User: Here are an antibody Fv and its target, a putative Fis family transcriptional regulator from Mariprofundus ferrooxydans.

Target: MPDETRRQRVLVVDDDPVQLEYYMAVLESDYDVMTAHSINDAIEMLRRGTPVDALASDMYLGRGRSGIDLLAWVGEHQPDLITRFVIISGNPVVDTGAYSVRVIMKPVDPGELLQSVSMLLEQGPEQTITAG

Starting Fv: VH: EVQLVESGGGLVQPGGSLRLSCAASGFTLIDDTMHWVRQAPGKGLEWVGLIFPYPGITIYDPKFQDRATISADNSKNTAYLQMNSLRAEDTAVYYCARYDDGIFDYWGQGTLVTVSS VL: DIQMTQSPSSLSASVGDRVTITCRASRDVGFGLNWYQQKPGKAPKVLIYYADSLAEGVPSRFSGSGSGTDYTLTISSLQPEDFATYYCLQFLKGQFTFGQGTKVEIK

Predicted structure:
Amino acid sequence: MPDETRRQRVLVVDDDPVQLEYYMAVLESDYDVMTAHSINDAIEMLRRGTPVDALASDMYLGRGRSGIDLLAWVGEHQPDLITRFVIISGNPVVDTGAYSVRVIMKPVDPGELLQSVSMLLEQGPEQTITAG
Amino acid sequence: EVQLVESGGGLVQPGGSLRLSCAASGFTLIDDTMHWVRQAPGKGLEWVGLIFPYPGITIYDPKFQDRATISADNSKNTAYLQMNSLRAEDTAVYYCARYDDGIFDYWGQGTLVTVSS
Amino acid sequence: DIQMTQSPSSLSASVGDRVTITCRASRDVGFGLNWYQQKPGKAPKVLIYYADSLAEGVPSRFSGSGSGTDYTLTISSLQPEDFATYYCLQFLKGQFTFGQGTKVEIK
Repeated sequence: MPDETRRQRVLVVDDDPVQLEYYMAVLESDYDVMTAHSINDAIEMLRRGTPVDALASDMYLGRGRSGIDLLAWVGEHQPDLITRFVIISGNPVVDTGAYSVRVIMKPVDPGELLQSVSMLLEQGPEQTITAG
Repeated sequence: EVQLVESGGGLVQPGGSLRLSCAASGFTLIDDTMHWVRQAPGKGLEWVGLIFPYPGITIYDPKFQDRATISADNSKNTAYLQMNSLRAEDTAVYYCARYDDGIFDYWGQGTLVTVSS
Repeated sequence: DIQMTQSPSSLSASVGDRVTITCRASRDVGFGLNWYQQKPGKAPKVLIYYADSLAEGVPSRFSGSGSGTDYTLTISSLQPEDFATYYCLQFLKGQFTFGQGTKVEIK
């Protein structure tokens, strides 16, 4: 049982429900895992003020949407999460746009996923008073 | 060319076990998930379970959870289904199928298991 | 467990007819629903994935619609090669449930 530390919450976004179950199986023993099947579902969770400590998004979210679109939304509306954001991609060439974020290559190794999330969460939360 | 070939079917007595193989060619097994689906004669399709061949994570339909084991040998590019405590209603054609991004895109031709005394 | 109720269980139709097959899920499955076609002695073949996306090589007379709990496969003008059994499949949360199937027969 944890002493006084609440379980950290990881939001995983992927339009493939089978892939989400893989991420759940890897992460759930260490984290409170939330899943979203679309960029719209992810944005709605974030817009409602759902507490999220780290965010992992697949690069392709179906219907012409991408993890980069989600990253852009996060940068504009919840910039504190930028340092807590990782892209998961099967494509070796990734343009993350205006923000530099970590990228995990598919097929995703369980150890690499756990380490990446752990590293994101070790960066202390810094509230930016003025969005930059 | 992607191909999936099931083998290991045949006649099994009630209470016995089946051990099926799904040999994959034309792709590397660890890059995808592999599923087992069965179909009793004249009946509909029934999902048994899946494996992520690396690192070997499995998910089962609850009705098979306690007697089915799906595994993979990545060096042989082959997935397996073991089922124990077989009953007459386990008589079916057993398919393996590759899952890729929402789709069962390739299926084997199936292997028939008959459970009869 | 998610229950899938597919209807009708069978139907008879003529070439050129518009055919509609429905699936109802016992709870919201979102876009996690596919449609498969199976001919006798053959493995199933995907027609529609993620509720409404047409699979590669599938004729445009096939379409899927719906979300939540109610889903429809439509064949706008039935062709001789479309006489087959059709299955819906939900796969939310990585567990897969097929509907019972709908057999589409000539006449």

Where do they meet?

Model: The Fv covers the target's helix from P17 to V26, the acidic D15 and D16 just before it, and nearby H37, R63, D109 and P110. Numbering is sequential along each chain; antibody residues carry VH or VL, and unprefixed residues are the target's. All structures and binding effects here are model predictions, so experiments might show something different.

User: VH D101 sits near the like charges of D15 and D16, and VL D52 forms a salt bridge with R63. Do VH D101S and VL D52Y improve complementarity?

Model: No, predicted binding worsens. Both new residues only graze the target, and VL F31 and VL Y50 lose their R63 contacts, with VL F31 now against D15 and H37. Losing the salt bridge may outweigh any relief from repulsion.

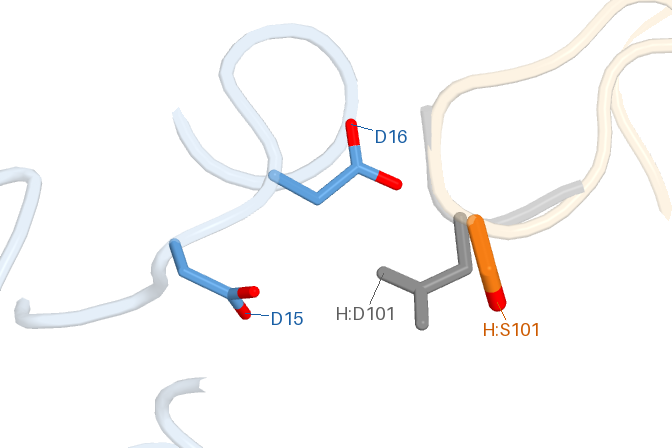
VH D101S beside D15 and D16, with the old side chain gray, the new one orange and target residues blue. Throughout, dashed lines are the polar contacts of just the one model drawn; some don't hold up in repeat predictions, and the text doesn't count them.

User: VL F31 packs against R63, while VL G94 skims P17, V18 and E21. What do VL F31Y and VL G94Q do?

Model: They impair predicted binding. The glutamine hydrogen-bonds to E21 and VL L92 gains P17, but the tyrosine hardly reaches R63. Replacing glycine might also strain its loop.

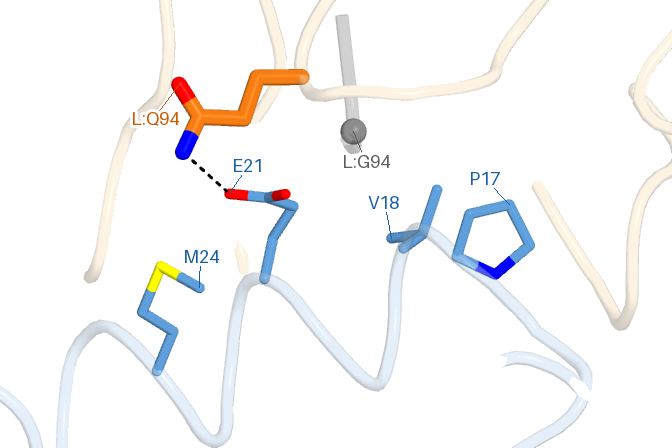
VL G94Q with P17, V18, E21 and M24.

User: VH Y99 hydrogen-bonds to D16 and lies against D16 and V18; VL L92 rests on H37. Would VH Y99D with VL L92A make the binder better?

Model: Probably not; it looks far worse, with no reliable predicted pose. Trading an aromatic ring for a negative charge beside D16 is a plausible cause, though the mutations aren't separated.

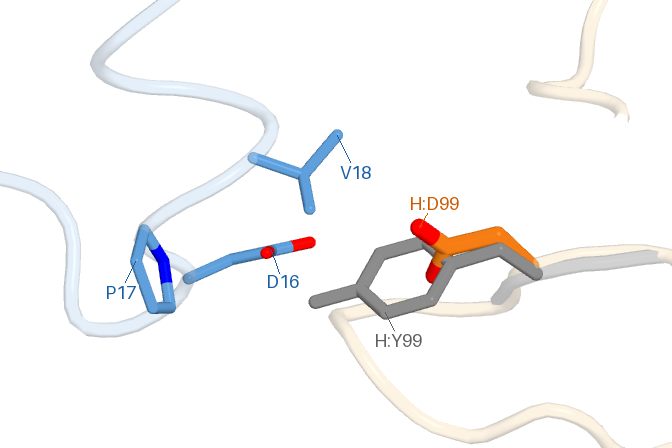
VH Y99D laid onto the earlier design's pose, with D16, P17 and V18.

User: VL Y50 packs against D15 and P17 and makes hydrogen bonds involving D15's backbone and R63. Is VL Y50L, with VL G94L at that lightly touching glycine, a gain-of-binding variant?

Model: No, it is predicted to lose binding heavily, and its placement is uncertain. Leucine lacks tyrosine's hydroxyl, and the second leucine may crowd the helix.

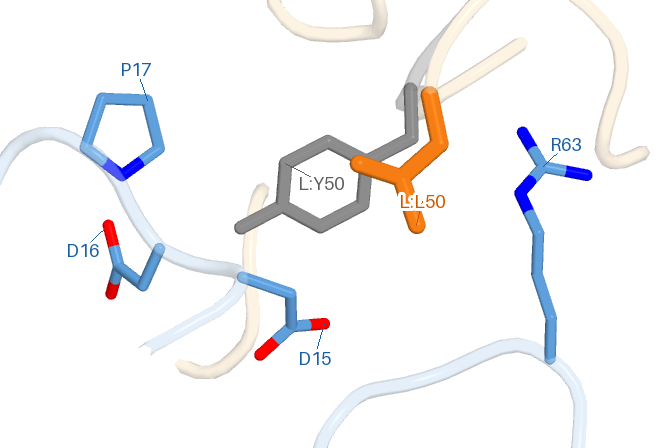
VL Y50L laid onto the earlier design's pose, with D15, D16, P17 and R63.

User: VH T33 brushes V18, and VH I57 sits on Y22 and A25. Evaluate VH T33H with VH I57L: better, worse or equivalent?

Model: A far worse binder in prediction, without a trustworthy pose. Histidine may be too bulky near V18, or leucine may fit the helix less well.

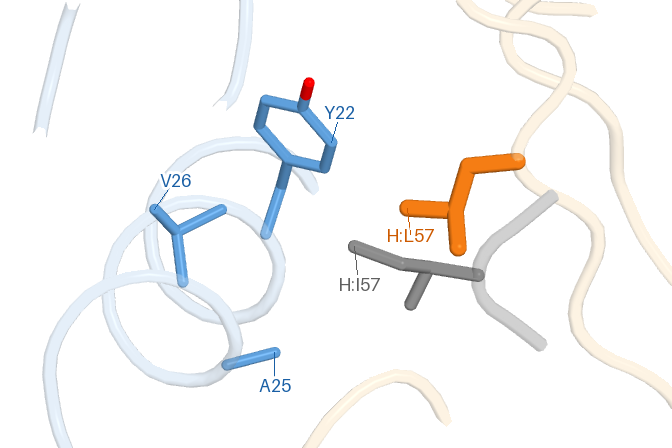
VH I57L with Y22, A25 and V26.

User: VH D31 grazes P107, VH F52 covers V18 and Y22, and VL F31 meets R63. Are VH D31L, VH F52G and VL F31W an upgrade?

Model: No, a large predicted downgrade, with no dependable complex. Stripping the ring from the hydrophobic V18 and Y22 patch is a likely contributor.

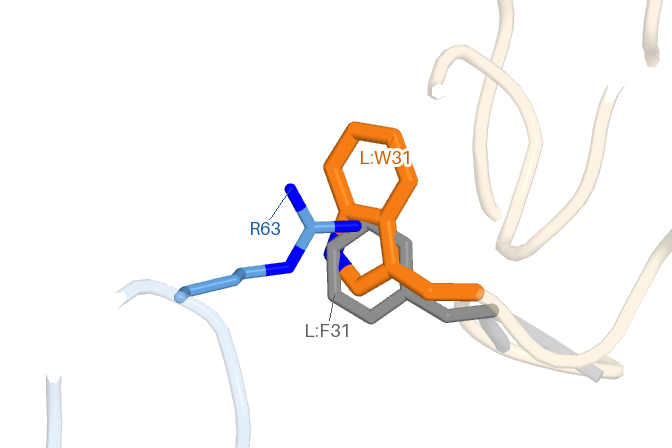
VL F31W laid onto the earlier design's pose, with R63.

User: VH Y54 hydrogen-bonds to D109. Does VH Y54I improve the fit when paired with VL G94P, at the glycine skimming the helix?

Model: No, modelled binding worsens. Isoleucine meets P110 and proline meets E21, but the hydrogen bond goes, VH P55 leaves Y22 and VL Y50 stops packing against D15. The loops may be settling less snugly.

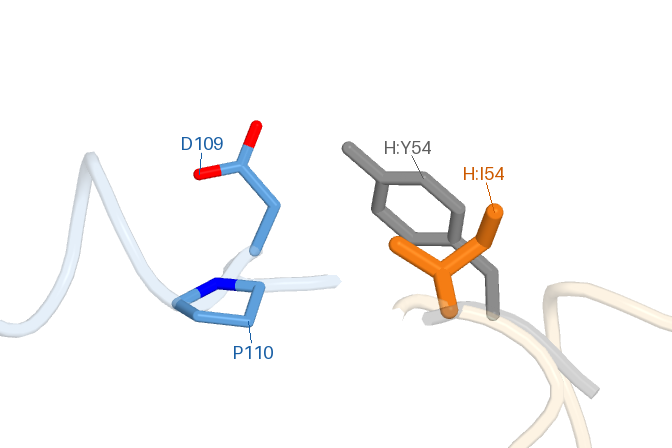
VH Y54I with D109 and P110.

User: VH D101 still faces the two aspartates, and VL G32 has no steady contact. What do VH D101P and VL G32Y do?

Model: They enhance predicted binding, making this the current lead. Proline packs against D16 without repelling it. Tyrosine hydrogen-bonds to D15's backbone and covers D15, P17 and H37, while VL Y50 gives up its D15 packing and its bond to R63. Removing a charge and filling empty space may both help.

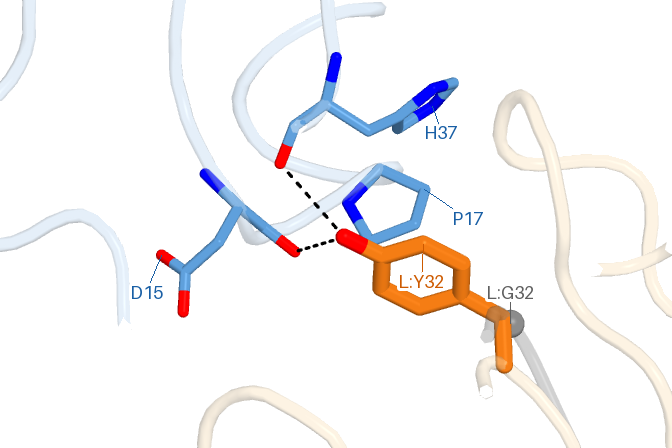
VL G32Y with D15, P17 and H37.

User: VH P55 lies against Y22 and P110, and VL F31 now only grazes R63. Would VH P55G with VL F31D improve the current lead?

Model: Probably not; predicted binding looks about the same, so neither is kept. Glycine touches only lightly, aspartate finds no steady partner, and VH Y54 trades its D109 bond for packing against P107. Both old side chains seem dispensable here.

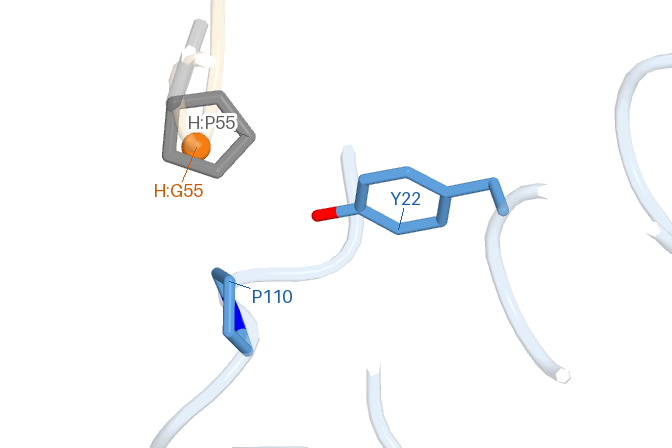
VH P55G with Y22 and P110.

User: VH I57 sits on Y22 and A25, and VL F96 on V18. Is VH I57V with VL F96S a gain-of-binding variant?

Model: No, predicted binding falls sharply and the pose is unreliable. Both mutations shrink hydrophobic side chains, probably leaving gaps along the helix.

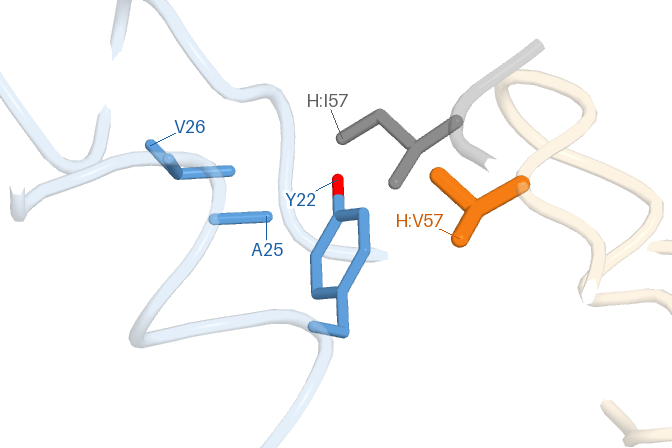
VH I57V with Y22, A25 and V26.

User: VH Y54 bonds to D109, VH I57 meets Y22 and A25, and VH Y99 holds D16 and V18. How do VH Y54R, VH I57E and VH Y99N compare?

Model: The predicted binder is far worse, with no convincing pose. Arginine could in principle pair with D109, but the other two mutations probably sacrifice too much nonpolar packing.

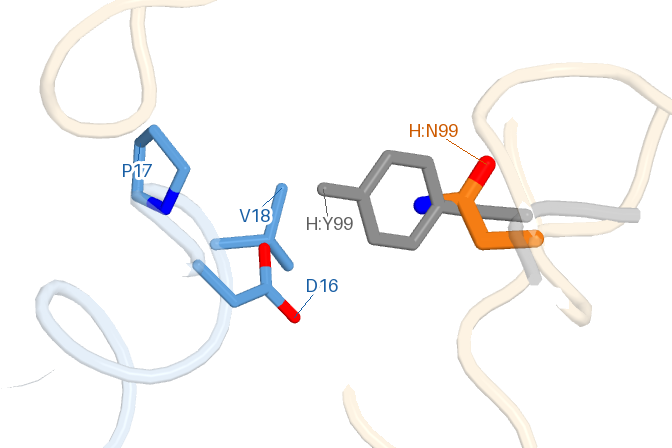
VH Y99N laid onto the earlier design's pose, with D16, P17 and V18.

User: VH Y54 bonds to D109, VH P55 meets Y22 and P110, and VL V29 has no steady contact. Are VH Y54I, VH P55G and VL V29I an upgrade?

Model: Yes, a predicted upgrade, and all three enter the current lead. VH I54 packs against Y22, P107 and D109, the glycine touches lightly, and VL I29 stays off the target. Isoleucine reaches different residues than it did beside proline, so glycine may free the loop to seat it, although the other mutations differ too.

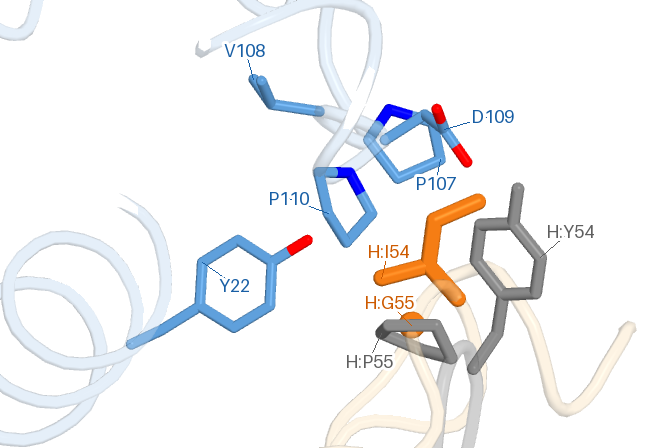
VH Y54I and VH P55G with Y22, P107, V108, D109 and P110.

User: VH F52 covers V18 and Y22, VL Y50 now just brushes D15 and D16, and VL G94 skims the helix. Do VH F52Y, VL Y50G and VL G94H improve complementarity?

Model: No, computed binding worsens. The new tyrosine keeps the packing and bonds to V18's backbone, and VH T33 gains V18, but VL G50 only grazes R63 and VL H94 only grazes E21. The cost may lie in those VL changes.

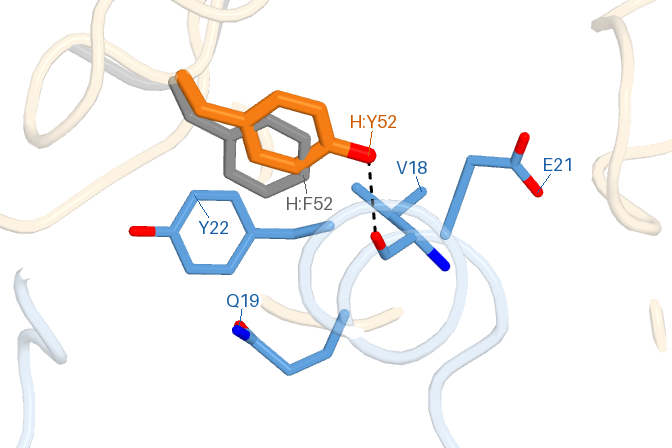
VH F52Y with V18, Q19, E21 and Y22.

User: VH D32 has no steady contact, and VL L92 now lightly touches P17 and H37. What do VH D32N and VL L92D do?

Model: They enhance predicted binding and join the current lead. Neither new residue steadily touches the target, so contacts don't explain the gain.

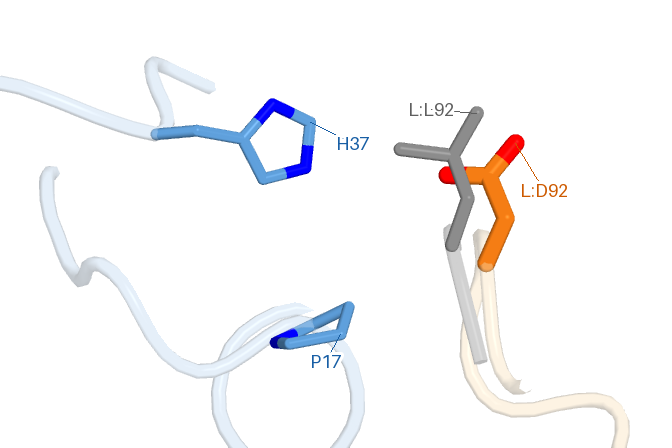
VL L92D with P17 and H37.

User: VH L50 brushes V18, VH F52 covers V18 and Y22, and VH Y99 holds D16 and V18. Would VH L50V, VH F52Y and VH Y99N make the binder better?

Model: Probably not; the prediction looks far worse. VH Y52 again packs and bonds to V18's backbone, but valine loses contact and asparagine merely grazes V18. Losing the hold on D16 is the likeliest cause, consistent with the other VH Y99 replacements.

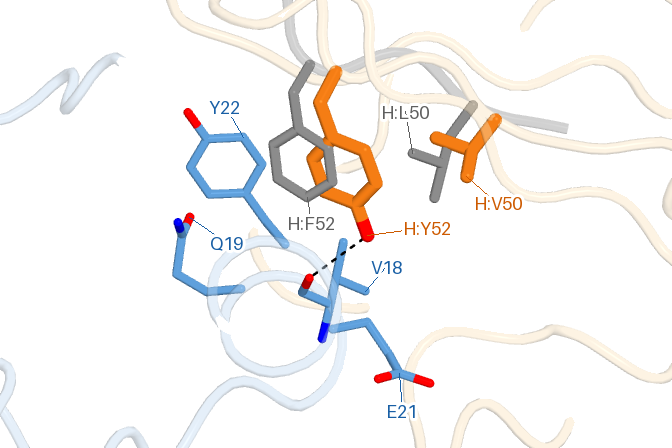
VH F52Y and VH L50V with V18, Q19, E21 and Y22.

User: Which design is best overall?

Model: The one carrying VH D32N, Y54I, P55G and D101P with VL V29I, G32Y and L92D. It is predicted to bind far better than the start, with a confidently modelled interface.

Final Fv: VH: EVQLVESGGGLVQPGGSLRLSCAASGFTLIDNTMHWVRQAPGKGLEWVGLIFPIGGITIYDPKFQDRATISADNSKNTAYLQMNSLRAEDTAVYYCARYDPGIFDYWGQGTLVTVSS VL: DIQMTQSPSSLSASVGDRVTITCRASRDIGFYLNWYQQKPGKAPKVLIYYADSLAEGVPSRFSGSGSGTDYTLTISSLQPEDFATYYCLQFDKGQFTFGQGTKVEIK

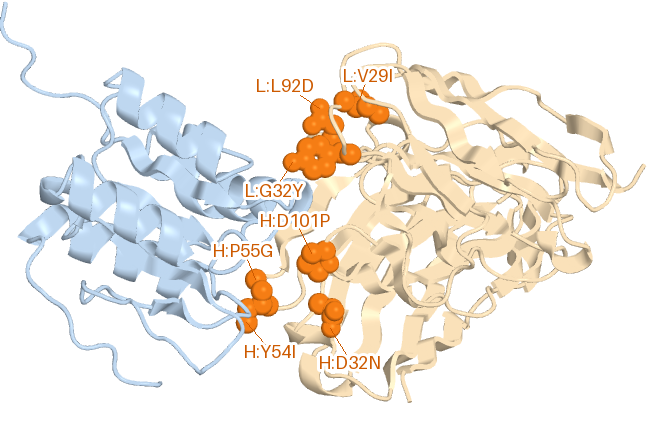
The final complex, with the target pale blue, the binder pale orange and side chains that differ from the start as orange spheres.

User: What does this target want from a binder?

Model: The predictions favor aromatic rings around P17, V18 and Y22, supplied by VH F52, VL F91 and VL F96. They also favor tyrosines that both pack and hydrogen-bond: VH Y99 at D16, and VL Y32 at D15's backbone. Nonpolar side chains complete the interface, with VH P101 against D16, VH I57 on Y22 and A25, and VH I54, next to a glycine, reaching Y22, P107 and D109.

They disfavor negative charge directly facing D15 and D16, shrinking the hydrophobic contacts, and replacing VH Y99, VH I57 or VL G94. An added hydrogen bond is no guarantee of improvement. Since every variant combines mutations, each preference for a single position remains an inference.